The starting design is a helical minibinder of 71 residues, and its target is the E3 ubiquitin-protein ligase ZNRF1.

Target sequence: MTGTGFKCPICSKSVASDEMEMHFIMCLSKPRLSYNDDVLSKDAGECVICLEELLQGDTIARLPCLCIYHKSCIDSCLLLKGHFAHFG

Starting design: GPRRDREIVYRVVDFIAPESEAERRRQRRAGEKLFEQGKSLPEVLHLLLAIFVPTPEKIREVVAFAFRLLQ

Folding the sequences together gives this model.
């Protein structure tokens, strides 16, 4: 359905197309980013933030959209924006 | 289409004003990787802004610019 907007990759909310812009502003202005810590069990390609490989044994963050990043990389992004609450 | 979606991402990256050409390429590459993972244009934009826009003060401006391009 072309008018349904999107499911937010960070907070998992389904957001209507006419509310998407306000959601971007409100969601992206929060100091919090929710993720789960993990240790990779298999190589997983490339971290989007640093563009280096995600290797077995690396400490990672998983977002609700199933994106994964090195934990150090995502934490560095959040420090630039101020505060965040860590979820385990 | 995919070409238009990529052009929108490139324009948004330019609006973010990366500090160097190397950083511009990194942000563009990040956008391409997100599309390769099957993310839609709104998902890619949301994630890129979360990762690469350095201050909450700039968030409102970048979002307004991006949504102008989506229309």
């Amino acid at each position: 359905m072309t008018g349904t907007g999107f499911k937010c990759p960070i907070c998992s909310k389904s957001v209507a197309s006419d509310e998407m812009e306000m959601h971007f502003i409100m969601c992206l202005s929060k100091p919090r980013l929710s993720y789960n810590d993990d240790v990779l069990s298999k190589d997983a390609g490339e971290c989007v933030i640093c563009l280096e490989e995600l290797l077995q044994g690396d400490t990672i963050a998983r977002l609700p959209c199933l994106c994964i990043y090195h934990k150090s990389c995502i934490d560095s992004c959040l420090l630039l924006k101020g505060h965040f609450a860590h979820f385990g | 289409g995919p070409r238009r979606d990529r052009e929108i991402v490139y324009r948004v990256v330019d609006f973010i004003a990366p500090e160097s050409e190397a950083e511009r390429r990194r942000q563009r590459r990040a956008g391409e990787k997100l599309f390769e993972q099957g993310k839609s244009l709104p998902e890619v934009l949301h994630l890129l802004l979360a990762i690469f826009v350095p201050t909450p003060e700039k968030i409102r401006e970048v979002v307004a610019f991006a949504f102008r391009l989506l229309q």

No binding was measured here: every structure is computed and every outcome is a prediction.

The binder's third helix lies at the center of the interface, with His46 nestled among the target's Phe6, Cys8, Pro9, Ile10, Phe24, Cys27 and Leu28. Its fourth helix runs along the target helix bearing Phe24 and Ile25. Its second helix covers the target's Val48, Ile49 and Leu51, while binder Arg29 and Lys33 form salt bridges with target Glu46. Each trial is compared with the parent sequence, the best design so far, and substitutions always refer to the binder.

If L47V + I51P went into the binder, would the complex be more or less stable? Far less stable, by prediction, with no reliable binding position. In the parent sequence, Leu47 rests against the target's Pro9 and Ile10, and Ile51 against its Ile49 and Tyr69. Valine has a shorter reach and proline disrupts helical hydrogen bonding, so either could be responsible.

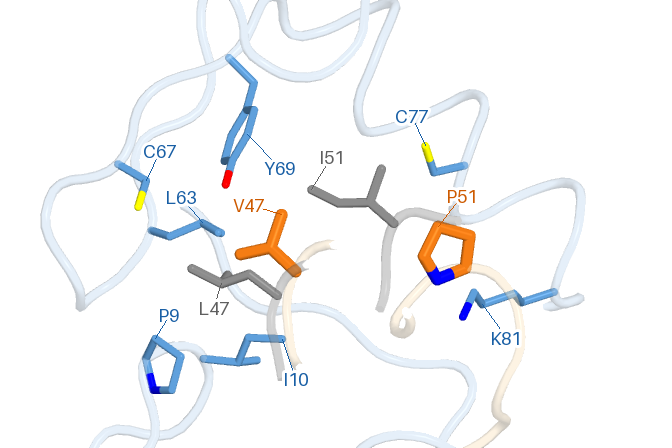
L47V + I51P is laid onto the earlier pose near target Pro9, Ile10 and Tyr69, with old side chains gray, new ones orange and target residues blue. These views use one predicted model apiece and draw its polar contacts as dashes; a bond that most other predictions lack is treated as absent in the text.

What would you expect from H46F + L49I? Expect roughly unchanged binding. Phe46 meets the same target residues as the histidine, suggesting that either flat ring can fit this largely nonpolar pocket. Ile49 keeps the contact with target Leu28 and adds a backbone hydrogen bond to target Lys81, but the pair brings no clear gain and is not kept.

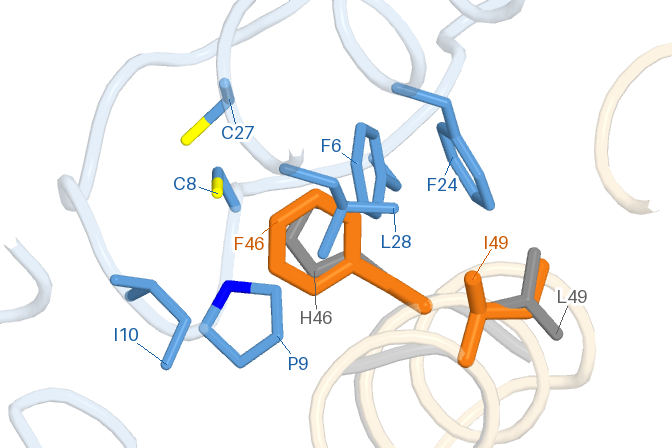
H46F + L49I is shown with target Phe6, Pro9, Ile10, Phe24 and Leu28.

If we swap in H46S + R60A, does the binder hold on any differently? Yes, its predicted hold weakens. Ser46 reaches only target Pro9, and Ala60 gives up the arginine's contact with target Ile25. Binder Lys33 also trades its salt bridge for a hydrogen bond to the backbone of target Glu46. The vacated pocket is a plausible cause, though both substitutions remove contact surface.

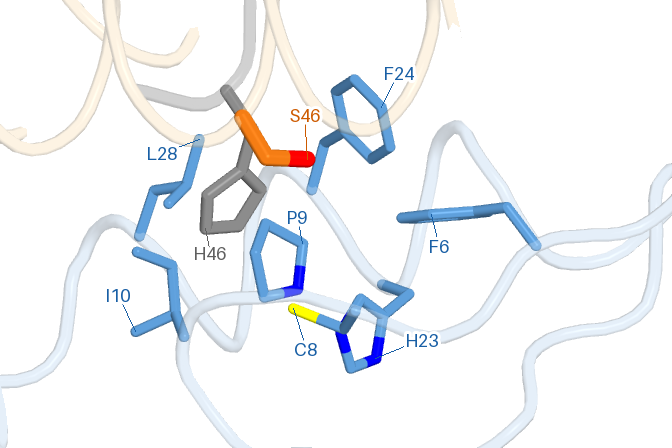
H46S is shown with target Phe6, Pro9, Ile10, Phe24 and Leu28.

Would L49I + R60K compromise the hold? Unlikely; it is predicted to stay about the same. Ile49 still meets target Leu28, and Lys60 lies against target Ile25 as the arginine did. Both substitutions preserve the character of the side chain, which may explain the tolerance. The parent sequence stays.

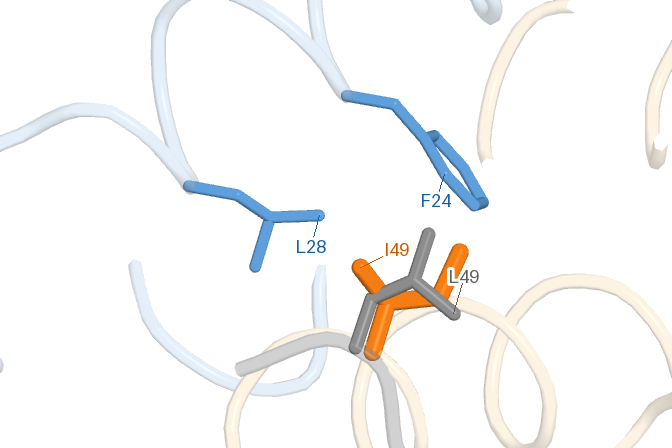
L49I is shown with target Phe24 and Leu28.

Consider L45K + I59L. Does it raise, lower or preserve binding? It sharply lowers predicted binding, and no dependable complex emerges. Binder Leu45 had touched target Phe24, and Ile59 target Leu28. A charge beside the aromatic ring seems the harsher change, but the reshaping at position 59 cannot be excluded.

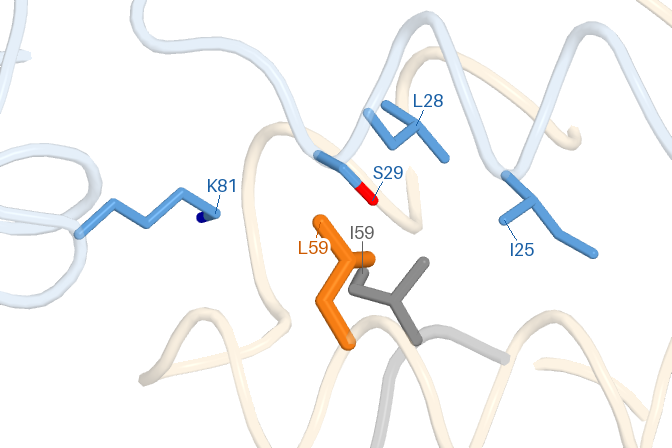
I59L is shown with target Ile25, Leu28, Ser29 and Lys81.

With R26F + P54Q, would the complex be more or less stable? Less stable, as modelled. Arg26 had donated a hydrogen bond to the backbone of target Ile49 and leaned on target Leu51. Phenylalanine touches that isoleucine but has no side-chain donor. Gln54 also loses the proline's faint contact with target Leu80 and Lys81, so the missing bond may be only part of the cost.

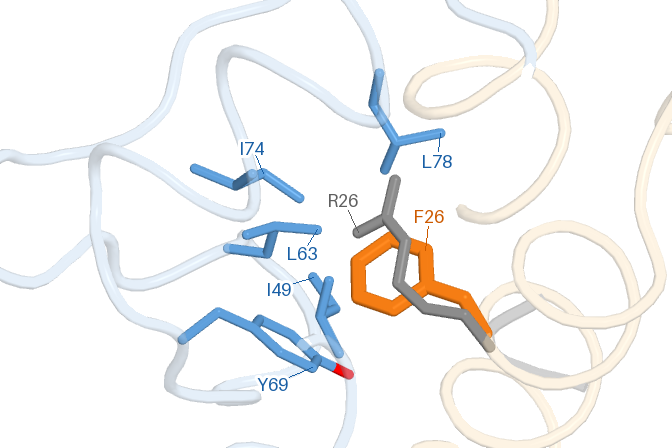
R26F is shown near target Ile49, Leu63 and Tyr69, with the old binder laid onto the new pose.

What would you expect from A50R + T55N? Expect stronger binding. Ala50 offered only a backbone hydrogen bond to target Lys81. Arg50 instead stretches along the target's Ile10, Leu28 and Leu33 and hydrogen-bonds to the backbone of its Leu28, Lys30 and Arg32. Arginine suits such a site, with a hydrocarbon stem for nonpolar neighbors and a tip for exposed carbonyls. Position 55 has no lasting target contact before or after, so Arg50 is the likelier contributor, though it is not tested alone. Both substitutions enter the parent sequence.

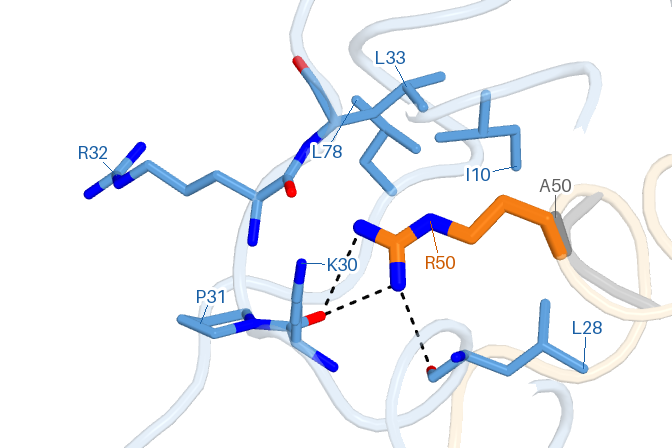
A50R is shown with target Ile10, Leu28, Lys30, Arg32 and Leu33.

If we swap in R26K + V63A, does the binder hold on any differently? Yes, the modelled hold is much poorer, with no trustworthy placement. Lysine keeps the charge of Arg26 but lacks its broad hydrogen-bonding tip, while alanine removes the branches that Val63 set against target Phe24 and Ile25. Their separate effects are unknown.

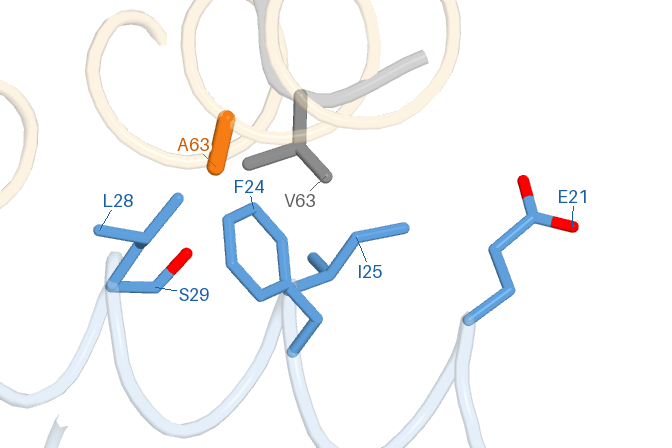
V63A is shown with target Glu21, Phe24, Ile25 and Leu28.

Would R4M + R26Y compromise the hold? Yes, it is predicted to loosen. Position 4 stays clear of the target. Tyr26 keeps the hydrogen bond to the backbone of target Ile49 and touches both that residue and target Leu51, yet binder Arg29 loses its salt bridge to target Glu46. The hydrogen bond alone therefore seems insufficient, and arginine's shape or charge may also matter.

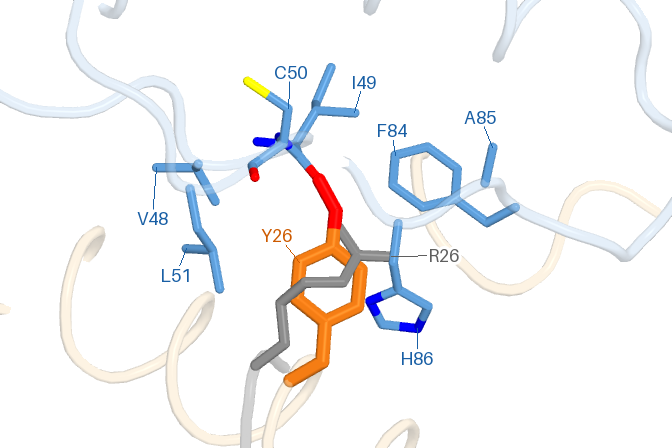
R26Y is shown with target Val48, Ile49, Cys50 and Leu51.

Consider L47H + I51V. Does it raise, lower or preserve binding? It lowers predicted binding greatly. His47 no longer engages target Pro9 and Ile10, and the shorter Val51 keeps target Ile49 but misses Tyr69. Binder Lys39 and Glu43 lose their contacts too. This nonpolar stretch appears to need the reach of the original side chains.

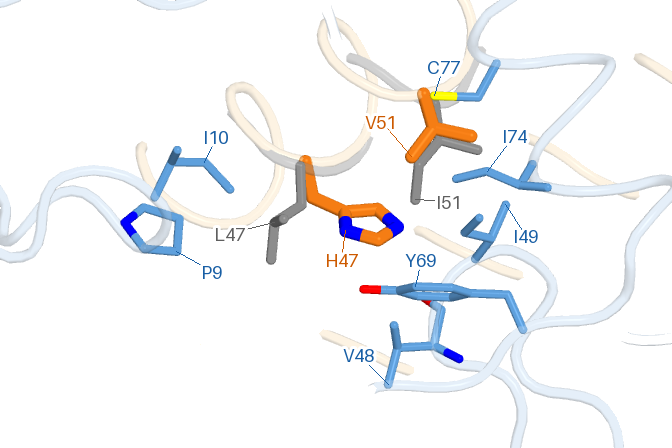
L47H + I51V is shown with target Pro9, Ile10, Ile49 and Tyr69.

With R29A + H46W, would the complex be more or less stable? Much less stable, the prediction says. Ala29 forfeits the salt bridge to target Glu46 and only grazes target Leu51. Trp46 stays in the pocket but loses target Phe6 and Pro9, while binder Leu47 and Arg50 lose target Ile10. An oversized ring may be displacing its neighbors, on top of the lost charge pair.

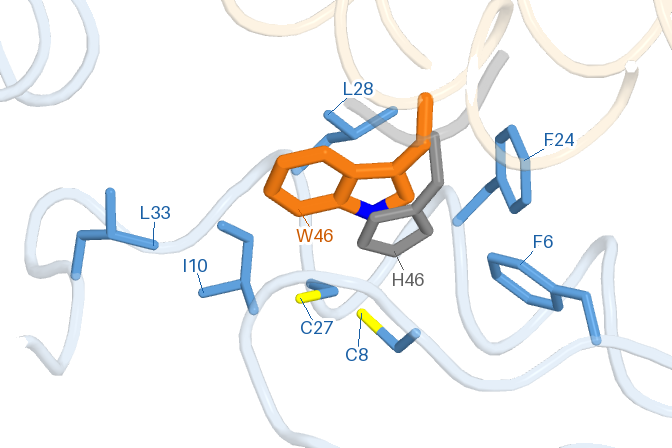
H46W is shown with target Phe6, Cys8, Ile10, Phe24 and Leu28.

What would you expect from H46F + R50A? Expect weaker binding. Phe46 again reproduces the histidine's contacts, whereas Ala50 loses the arginine's hydrogen bonds and merely brushes the target's Ile10, Leu28, Leu33 and Lys81. Because H46F was tolerated alongside L49I, this supports the inference that Arg50 is valuable.

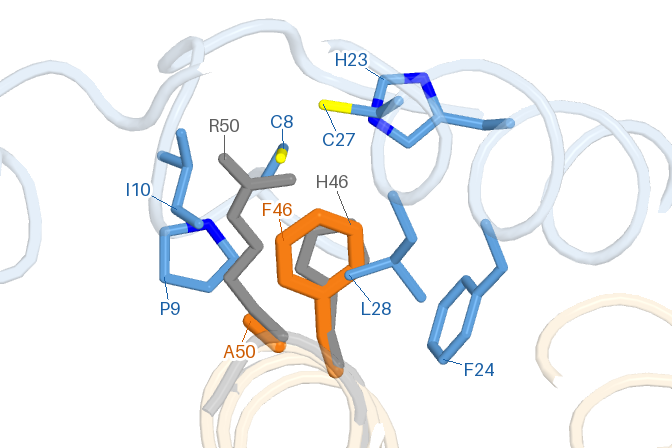
H46F + R50A is shown with target Pro9, Ile10, Phe24 and Leu28.

If we swap in Q37K + H46F, does the binder hold on any differently? Yes, it is predicted to hold far less well. Lys37 loses the glutamine's light touch on target Val48 and Cys67. Phe46 keeps its pocket, but the binder shifts: Arg26 and Arg29 leave target Leu51, and the latter's salt bridge to target Glu46 breaks. The small contact changes at the substituted positions do not explain that movement.

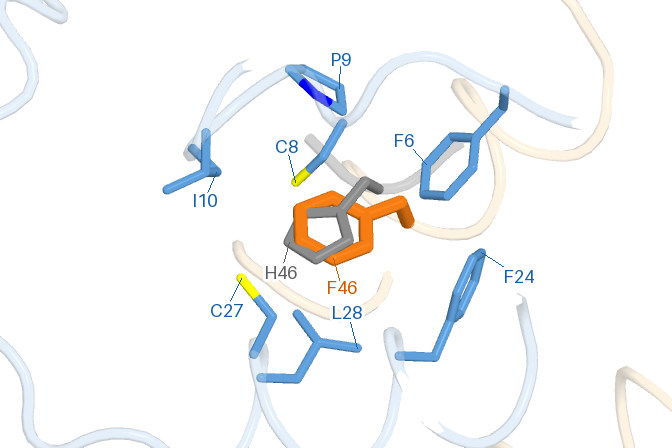
H46F is shown with target Phe6, Cys8, Pro9, Phe24 and Cys27.

Would L45F + I51V compromise the hold? Yes, severely in the prediction, which finds no convincing arrangement. Phenylalanine may crowd the spot where Leu45 met target Phe24, and valine shortens the side chain facing target Ile49 and Tyr69. Every trial altering binder Ile51 has fared badly, though always with a second substitution.

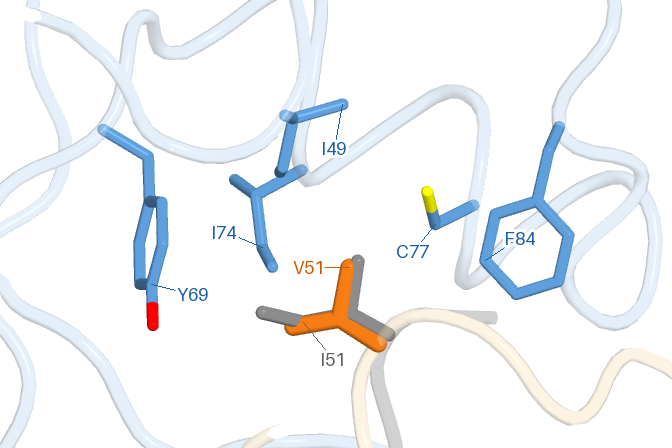
I51V is shown with target Ile49, Tyr69, Ile74 and Cys77.

Consider P56E + V63T. Does it raise, lower or preserve binding? It lowers computed binding by a wide margin. Glu56 skims target Ser29, where the proline had no regular contact. Thr63 still meets target Phe24 and Ile25, but brings a hydroxyl to a greasy surface, and binder Leu45 and Leu47 lose target Phe24 and Ile10, respectively. Removing a proline near the start of the fourth helix could also matter.

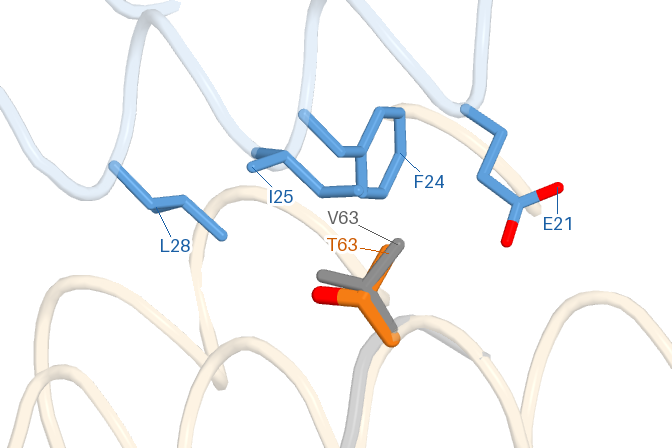
V63T is shown with target Glu21, Phe24, Ile25 and Leu28.

With K33M + P54R, would the complex be more or less stable? More stable, as computed. Met33 gives up the lysine's salt bridge to target Glu46 but lies against that residue and the target's Val48 and Leu51, a good match for a flexible nonpolar chain. Arg54 reaches target Leu80, which the proline did not steadily touch. Binder Arg50 sheds its contacts with target Arg32 and Leu33, yet the added packing apparently outweighs the losses. Either substitution may drive the gain, and both join the parent sequence.

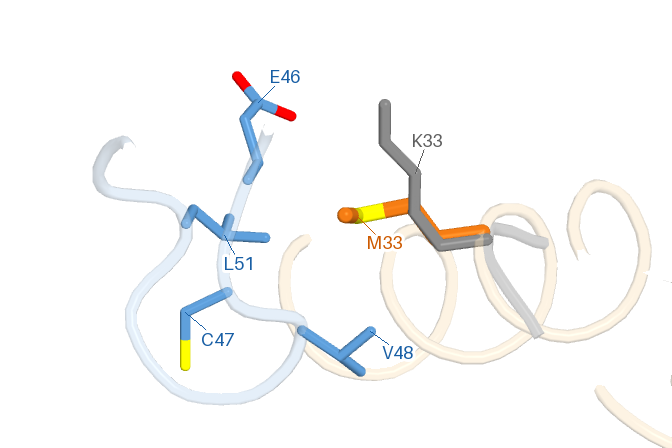
K33M is shown with target Glu46, Cys47, Val48 and Leu51.

What would you expect from P42M + H46F? Expect weaker binding. Met42 retains the proline's contacts with target Phe6 and Met20 and adds Phe24, while Phe46 matches the histidine's. These contacts do not account for the decline; perhaps proline's rigidity helps set the start of the third helix.

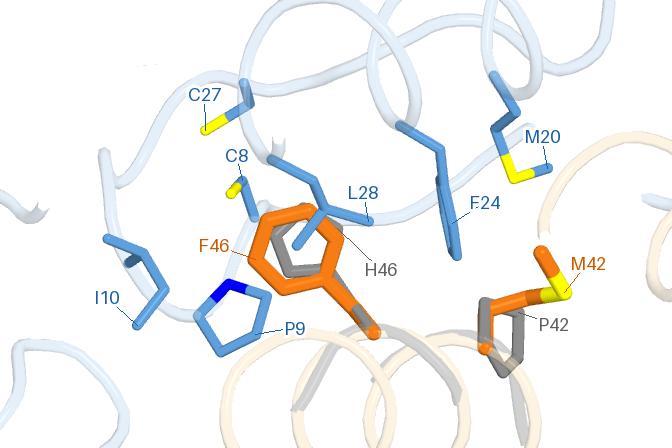
P42M + H46F is shown with target Pro9, Ile10, Met20 and Phe24.

The best design overall carries K33M + A50R + P54R + T55N. It is predicted to bind far better than the starting design, with a confidently modelled interface.

Final design: GPRRDREIVYRVVDFIAPESEAERRRQRRAGEMLFEQGKSLPEVLHLLLRIFVRNPEKIREVVAFAFRLLQ

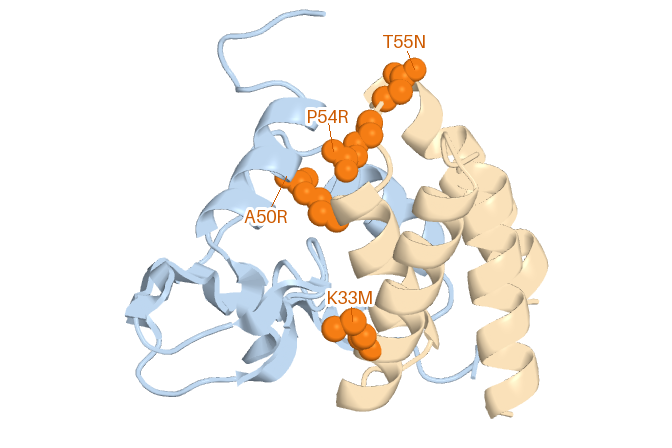
The whole final complex is shown with the target pale blue, the binder pale orange and the side chains that differ from the start as orange spheres.

Since substitutions came in pairs, advice on single positions remains an inference. At the center, the predictions favor a medium-sized ring at binder position 46, in the pocket around target Phe24. Histidine is the safest choice, as phenylalanine preserves the contacts but never features in an improvement. Around it they favor nonpolar Leu45, Leu47, Ile51, Ile59 and Val63, along with Pro42, while L49I and R60K appear tolerated.

Toward the edges, they favor Arg50 reaching the target backbone near Lys30, Arg54 against target Leu80, and Met33 over target Val48 and Leu51. They also favor keeping Arg26 for the backbone of target Ile49 and Arg29 for target Glu46. They argue against serine or tryptophan at binder position 46, proline within the third helix, and shortening the nonpolar side chains at the center or making them polar.